# A minibinder for a fungal double-psi beta-barrel

Our target was an RlpA-like double-psi beta-barrel domain-containing protein from the Agaricomycetes, a class of fungi. Its site consisted largely of loops, bordered by strands and a short helical stretch.

The target sequence, possibly one domain of the full protein: MVFYLNQSVLPCLALSFGMVKALTGEATWYTPNGGLGACGAPLQNFEHIVALSSDQYAKGSTCGRRVQVYYKEKSVVATVGDLCPGCGPNSLDLTSSAFEKLTSLDDGRILVTWHYA

The starting binder, 67 residues long: VKRPKTKRSREIAREIERYYDDAAIRRMLYRARSGGPRVLSAIMSEDEARLWVEQMERVLAEREAAA

A model of the two together, with the target as the first chain:
């Protein structure tokens, strides 16, 4: 028995916004170059890491959580490993490797939608 | 003419007091001492980054004195 249509279509389309708190903010990129992240680990540029705005970082309570980030038809999953001082509300600072999954580094600053995974 | 640095410094200190744990402050200060204050944020000017370092140091010192 094949449940082809029931598994792949309805849950992806109908419920994403209703069941997950989606956030909108700017995404930028940086290169931590092995620097110590706010969550306690050295961070490498090849890792998919996000630095959160202060309110989302929330004294480290979100460390180790994952975020799904969307830009146009692209998306990336990144792990909370750092804190971005002075970043605006809901802003993300992604490692360059993670940002490149969304668009060219030359775009610099883009508007994204994201949620905790 | 920009707002007094004391006012901006108070805004930064309040955000650190509200949202930063001591371990994060220590790690970020360590990083800024190694690579300069601008390693804190890709979007921050050097003057702004210096204010953030100063307020991180002040908030941490105040918390340690109160412990």
């Amino acid at each position: 028995m094949v449940f082809y249509l029931n598994q792949s279509v309805l849950p992806c389309l109908a419920l994403s916004f209703g069941m997950v708190k989606a956030l909108t903010g700017e995404a930028t990129w940086y290169t931590p170059n092995g620097g110590l992240g706010a969550c306690g680990a050295p961070l490498q540029n090849f890792e998919h890491i996000v630095a959160l705005s202060s309110d989302q970082y929330a004294k480290g309570s979100t460390c180790g959580r994952r975020v799904q980030v969307y830009y146009k038809e692209k998306s990336v999953v990144a792990t909370v490993g750092d804190l971005c001082p002075g970043c605006g509300p809901n802003s993300l600072d992604l490692t360059s490797s993670a940002f490149e999954k969304l668009t060219s580094l030359d775009d610099g600053r883009i508007l994204v939608t994201w949620h905790y995974a | 003419v920009k707002r007094p640095k004391t006012k901006r410094s108070r805004e930064i200190a309040r955000e650190i007091e509200r949202y930063y744990d001591d371990a994060a402050i220590r790690r970020m200060l360590y990083r800024a001492r190694s690579g300069g204050p601008r390693v804190l944020s890709a979007i921050m000017s050097e003057d702004e980054a210096r204010l953030w370092v100063e307020q991180m140091e002040r908030v941490l010192a105040e918390r340690e004195a109160a412990a």

The binder's first helix lay against target S54, D55 and K59. Its second helix ran along the glycine-rich target segment from G35 to G40 and reached D82, L83 and P85. A loop and the third helix met target P85 through C87.

All the structures and binding outcomes that follow came from computation, and none was measured. Each candidate was made from, and compared with, the best design up to that point, which we will call the baseline.

## 1. Y19V

With Y19V, at the end of the binder's first helix, computed binding went down sharply. The tyrosine had rested against target S54 and D55, while its backbone hydrogen-bonded to that of target K59. The valine candidate could not be placed on the target with confidence. A short, branched side chain probably could not cover the surface that the ring had covered. We kept the tyrosine.

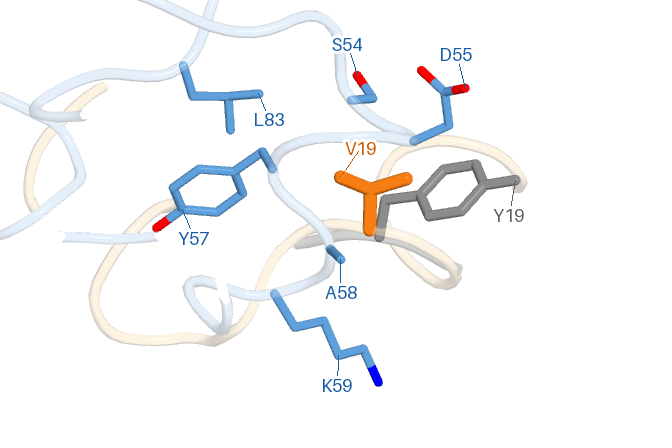
Y19V is laid onto the earlier design's pose, with the old side chain gray, the new one orange, and target residues including S54, D55 and K59 blue. Each close-up shows one of several predicted models, with close polar atoms joined by dashes; the text follows the consensus of the predictions, so the two can differ.

## 2. R27Y

R27Y, in the binder's second helix, ranked far lower than the baseline. The arginine had stretched along target L36, A38 and G40 and hydrogen-bonded to the backbone of A38. With tyrosine, no reliable arrangement of the complex emerged. Arginine can bend along a loop and donate hydrogen bonds to exposed carbonyls, which a rigid ring may have been unable to do here.

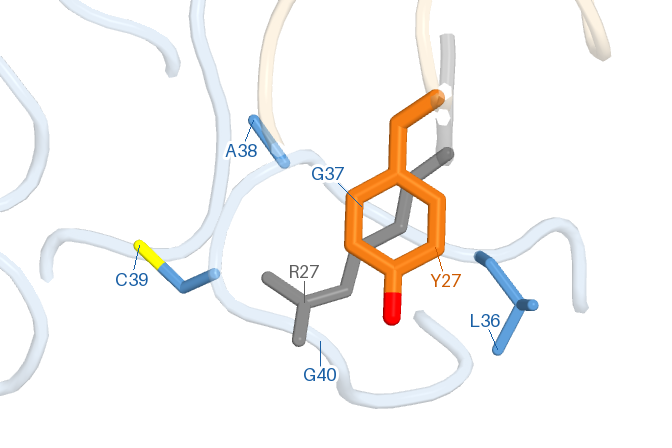
R27Y is shown beside the target segment from L36 to G40.

## 3. R31G/I43W

This candidate combined R31G in the second helix with I43W in the following loop, and it came out behind in the prediction. Binder R31 had touched target G35, hydrogen-bonded to the backbone of target L36 and formed a salt bridge with target D82. Glycine kept no lasting contact. At binder position 43, tryptophan leaned on target T28, whereas isoleucine had met C87. Losing the arginine was a plausible cause, but the two mutations' effects could not be separated.

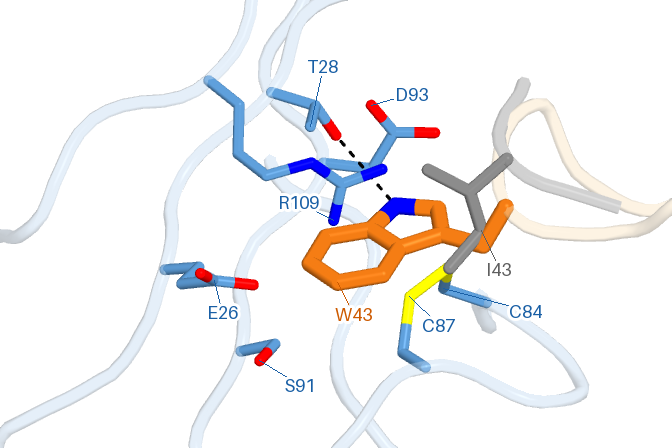
I43W appears among target residues including T28, C87, D93 and R109.

## 4. R31T

R31T alone made the binder much less likely to bind, by the model. Its position on the target became uncertain, so no new contacts could be read. Threonine, like glycine, presumably lacked the reach and charge to engage target L36 and D82 as arginine had. The contacts did not explain why the drop was larger than with R31G/I43W. The starting design remained our baseline.

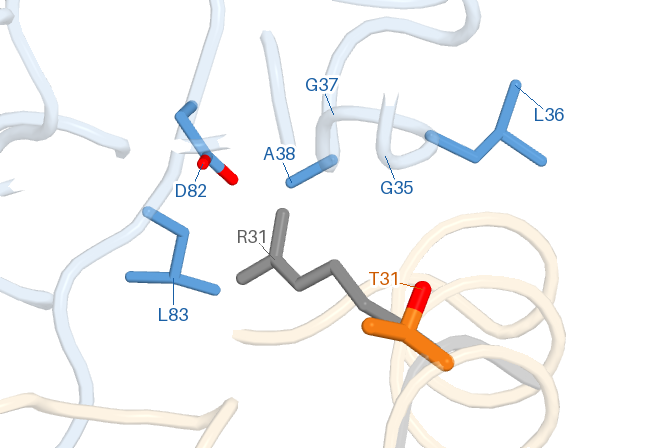
R31T is drawn with target residues including G35, L36 and D82.

## 5. Y20F

Predicted affinity rose with Y20F, in the short loop between the binder's first two helices. Tyrosine had contacted target L83, and phenylalanine lay against both L83 and P85. The mutation removed only a hydroxyl group, which suggested that a wholly nonpolar ring settled more comfortably onto this hydrophobic patch. Y20F became part of the baseline.

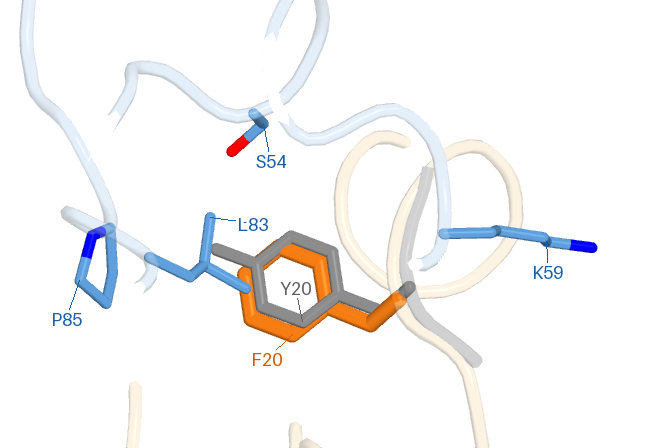
Y20F is shown with target S54, K59, L83 and P85.

## 6. D21M/M28L

D21M, in that same loop, was paired with M28L in the second helix, and the candidate ranked much lower. Binder D21 had hydrogen-bonded to target Y57 and rested against K59, while binder M28 had covered target L83 and P85. The new complex was too uncertain to interpret. Methionine could not reproduce aspartate's polar chemistry, and branched leucine may have fitted less well than flexible methionine. Either mutation, or both, could have been responsible.

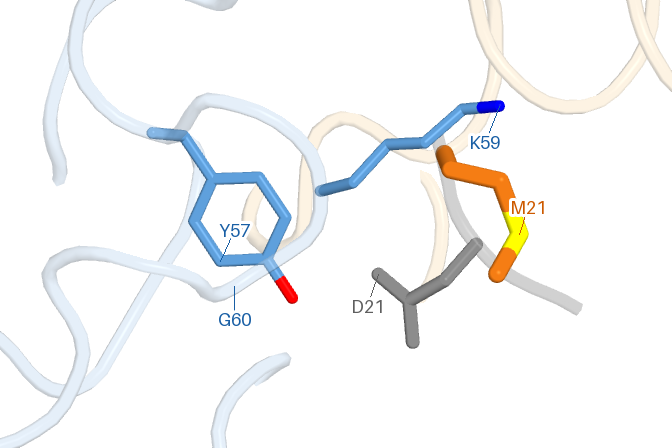
D21M is overlaid on the earlier design's pose, near target Y57, K59 and G60.

## 7. F20L/D21G

Changing the neighboring loop residues together, as F20L/D21G, sent predicted affinity steeply down. Leucine still reached target L83 but lost P85. Glycine gave up the hydrogen bond to target Y57 and only grazed K59.

Elsewhere, binder M56 gained contact with target P85, but binder A24 and R31 lost their packing against target A38 and G35, respectively. A more flexible loop with smaller side chains may have let the second helix shift. Neither mutation could be blamed alone, and neither was kept.

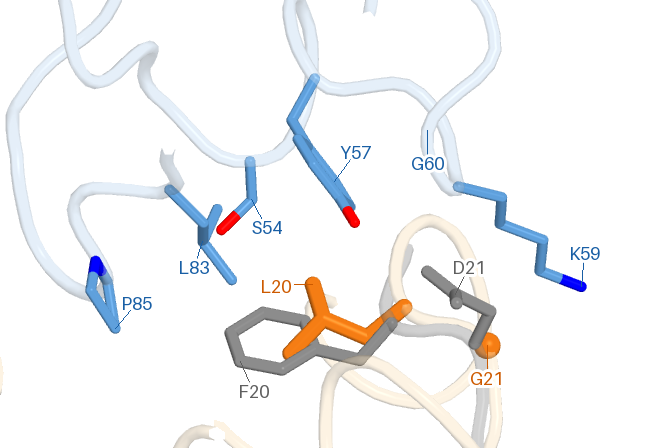
F20L/D21G appears with target residues including Y57, K59, L83 and P85.

## 8. E15R

A charge reversal in the first helix, E15R, came out behind the baseline in the prediction. Glutamate had both hydrogen-bonded to target S54 and packed against it, whereas arginine retained only the hydrogen bond. Binder F20 picked up contact with that serine, but binder R31 lost target G35 and binder W52 lost target G86. The longer, positive side chain may have unsettled packing well beyond its own position.

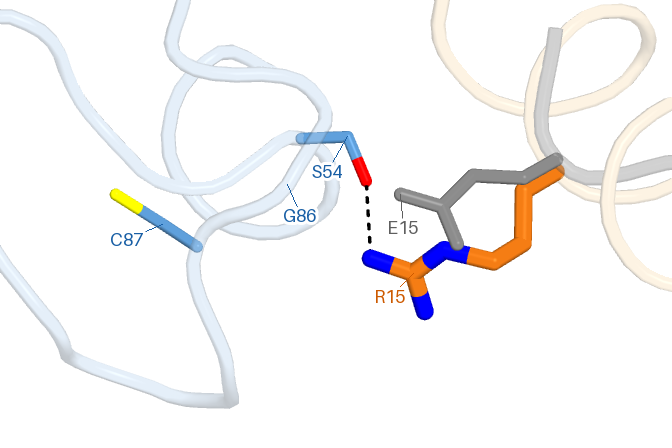
E15R is shown near target S54, G86 and C87.

## 9. G35R

Computed binding went up with G35R, at the end of the binder's second helix. The binder's glycine had made no consistent contact, while arginine reached out to hydrogen-bond with the backbone of target P32 and N33. As with binder R27 and R31, a long hydrogen-bond donor seemed well suited to this stretch of accessible backbone. G35R joined Y20F in the baseline.

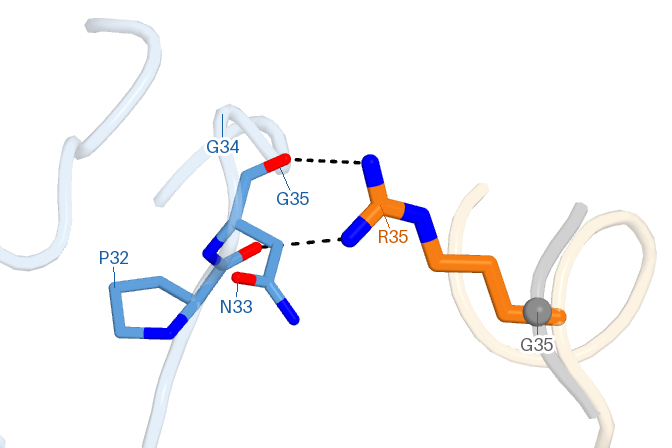
The binder's G35R is drawn beside target P32, N33, G34 and G35.

## 10. I43E

The loop mutation I43E left predicted affinity about where it was. In this baseline, isoleucine only brushed target T28, G86 and R109, and glutamate formed a salt bridge with R109. A charged group gives up favorable interactions with water when it pairs, and that cost may have cancelled the benefit. We retained isoleucine.

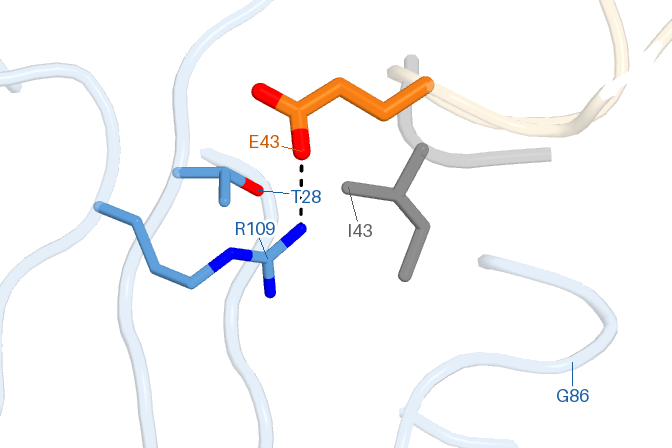
I43E appears with target T28, G86 and R109.

## 11. F20H

By the model, the F20H candidate was less likely to bind. Histidine kept contact with target L83 and added a hydrogen bond to S54, but lost P85. Binder E15 also gained a hydrogen bond to the backbone of target G86, and binder M56 met target P85. Those additions apparently did not compensate. Like the comparison with tyrosine, this pointed to a preference for a nonpolar ring at binder position 20.

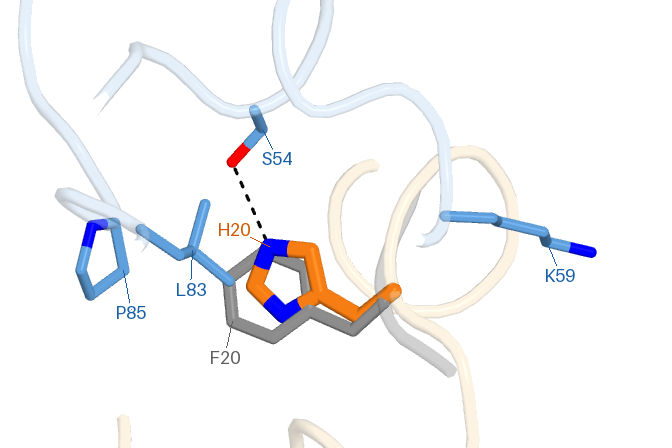
F20H is shown among target S54, K59, L83 and P85.

## 12. Y19W

Back in the first helix, Y19W ranked about level with the baseline. Tryptophan preserved the packing against target S54 and D55 and the backbone hydrogen bond with K59, and it also reached target A58. Set beside the valine result, this suggested that a broad aromatic face mattered, with little to gain from enlarging it. Tyrosine stayed.

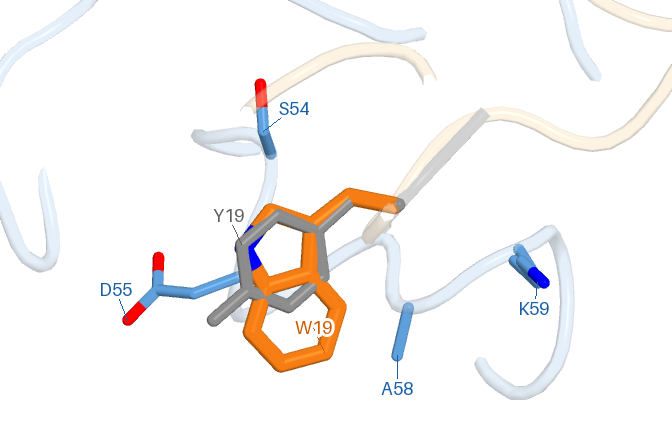
Y19W is drawn with target S54, D55, A58 and K59.

## 13. E17D/R18D

Computed binding was essentially unchanged by E17D/R18D, also in the first helix. Both positions only skimmed target K59, before and after, while binder I43 gained contact with target C87. Extra negative charge near a lysine might look attractive, but these residues were probably too peripheral to benefit. The pair was not carried forward.

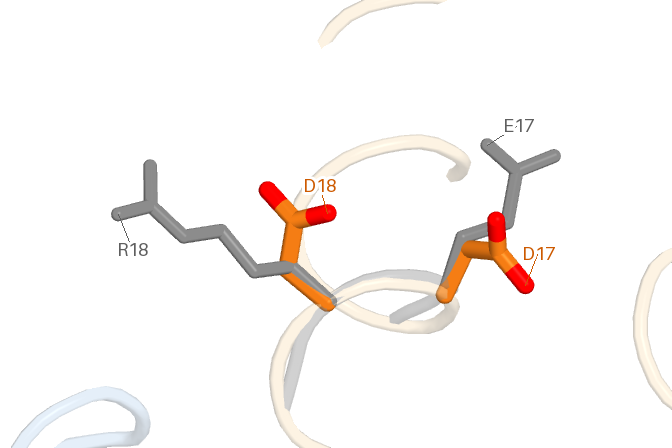
E17D/R18D is shown with no target residue close enough to draw.

## 14. D22T/A42S

D22T, at the start of the second helix, came with A42S in the loop beyond it, and the pair came out ahead in the prediction. Binder position 22 had no sustained target contact in either form. At binder position 42, alanine had lightly touched target W29 and D93, whereas serine hydrogen-bonded to target T28 and D93. The added hydroxyl offered the most direct explanation, although an indirect contribution from D22T could not be excluded. Both entered the baseline.

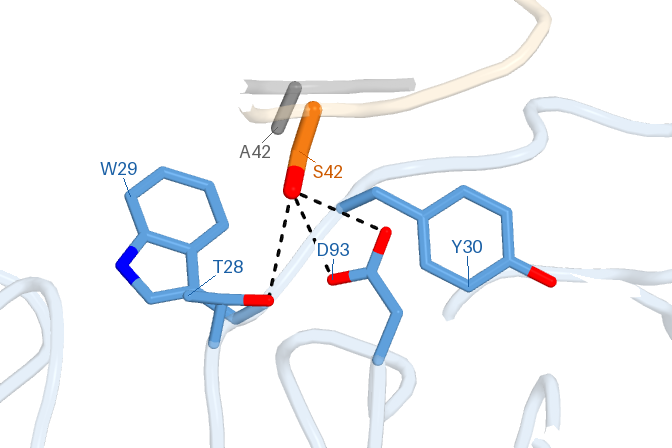
A42S appears beside target T28, W29, Y30 and D93.

## 15. V39S

V39S, in the same binder loop, ranked higher and became the baseline. Neither valine nor serine engaged the target consistently, so direct contacts did not explain the gain. Nearby, binder R35 settled against target G35 and binder S42 against target Y30. Meanwhile, S42 lost its hydrogen bond to target T28, and binder A24 lost contact with target A38. The smaller, polar residue may have altered how the loop sat.

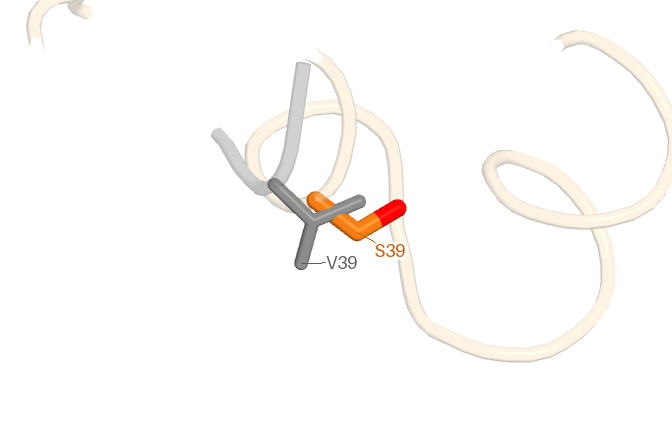
V39S is shown without target residues, as none lies near enough to draw.

## 16. I43V

Shortening a loop side chain with I43V made no clear difference to predicted affinity. Isoleucine had contacted target T28 and C87, and valine kept only C87. Binder S41 gained a hydrogen bond to the backbone of target P85, while binder S42 lost contact with target Y30. As with glutamate, the position appeared tolerant, and the baseline stood.

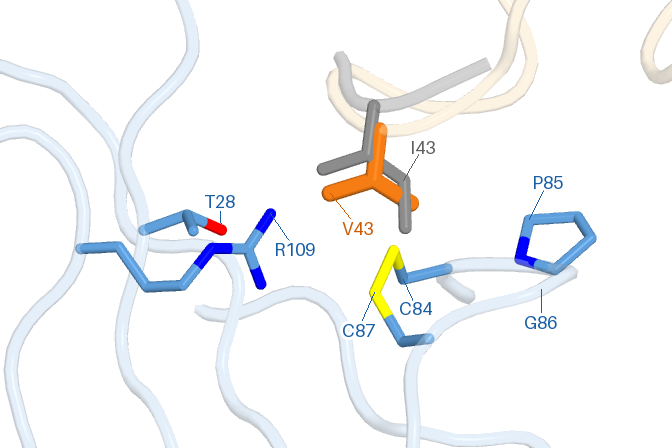
I43V is drawn with target residues including T28, P85 and C87.

## The final design and what the predictions favored

The best design was candidate 15, which carried Y20F/D22T/G35R/V39S/A42S. It ranked far higher than the starting binder, and its interface was predicted with confidence.

Its sequence: VKRPKTKRSREIAREIERYFDTAAIRRMLYRARSRGPRSLSSIMSEDEARLWVEQMERVLAEREAAA

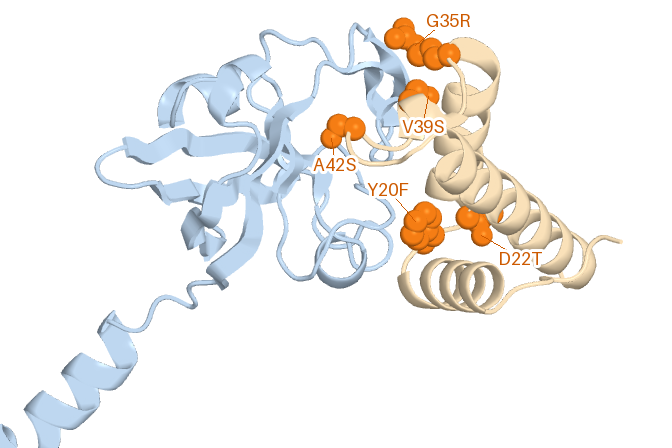
The whole final complex is shown with the target pale blue, the binder pale orange, and side chains that differ from the start as orange spheres.

So what did this target want? Along its loop from P32 to G40, the predictions favored long, flexible hydrogen-bond donors. Binder R27, R31 and R35 all engaged the target backbone there, and R31 also paired with target D82.

Around target L83 and P85, they favored nonpolar cover, most clearly phenylalanine at binder position 20, accompanied by binder M28, M44 and W52. Beside target S54, they preferred a large aromatic residue at binder position 19, and glutamate over arginine at 15. Binder D21 and S42 supplied short polar side chains for target Y57 and D93, respectively, although both positions were tested only in paired mutations. Serine was preferred to valine at binder position 39, probably for indirect reasons.

The predictions were largely indifferent to aspartates at binder positions 17 and 18, and to glutamate or valine at 43. They argued against shrinking the aromatic residue at 19 to valine, putting a polar ring at 20, or giving up the arginines at 27 and 31, and, less certainly, against removing the aspartate at 21.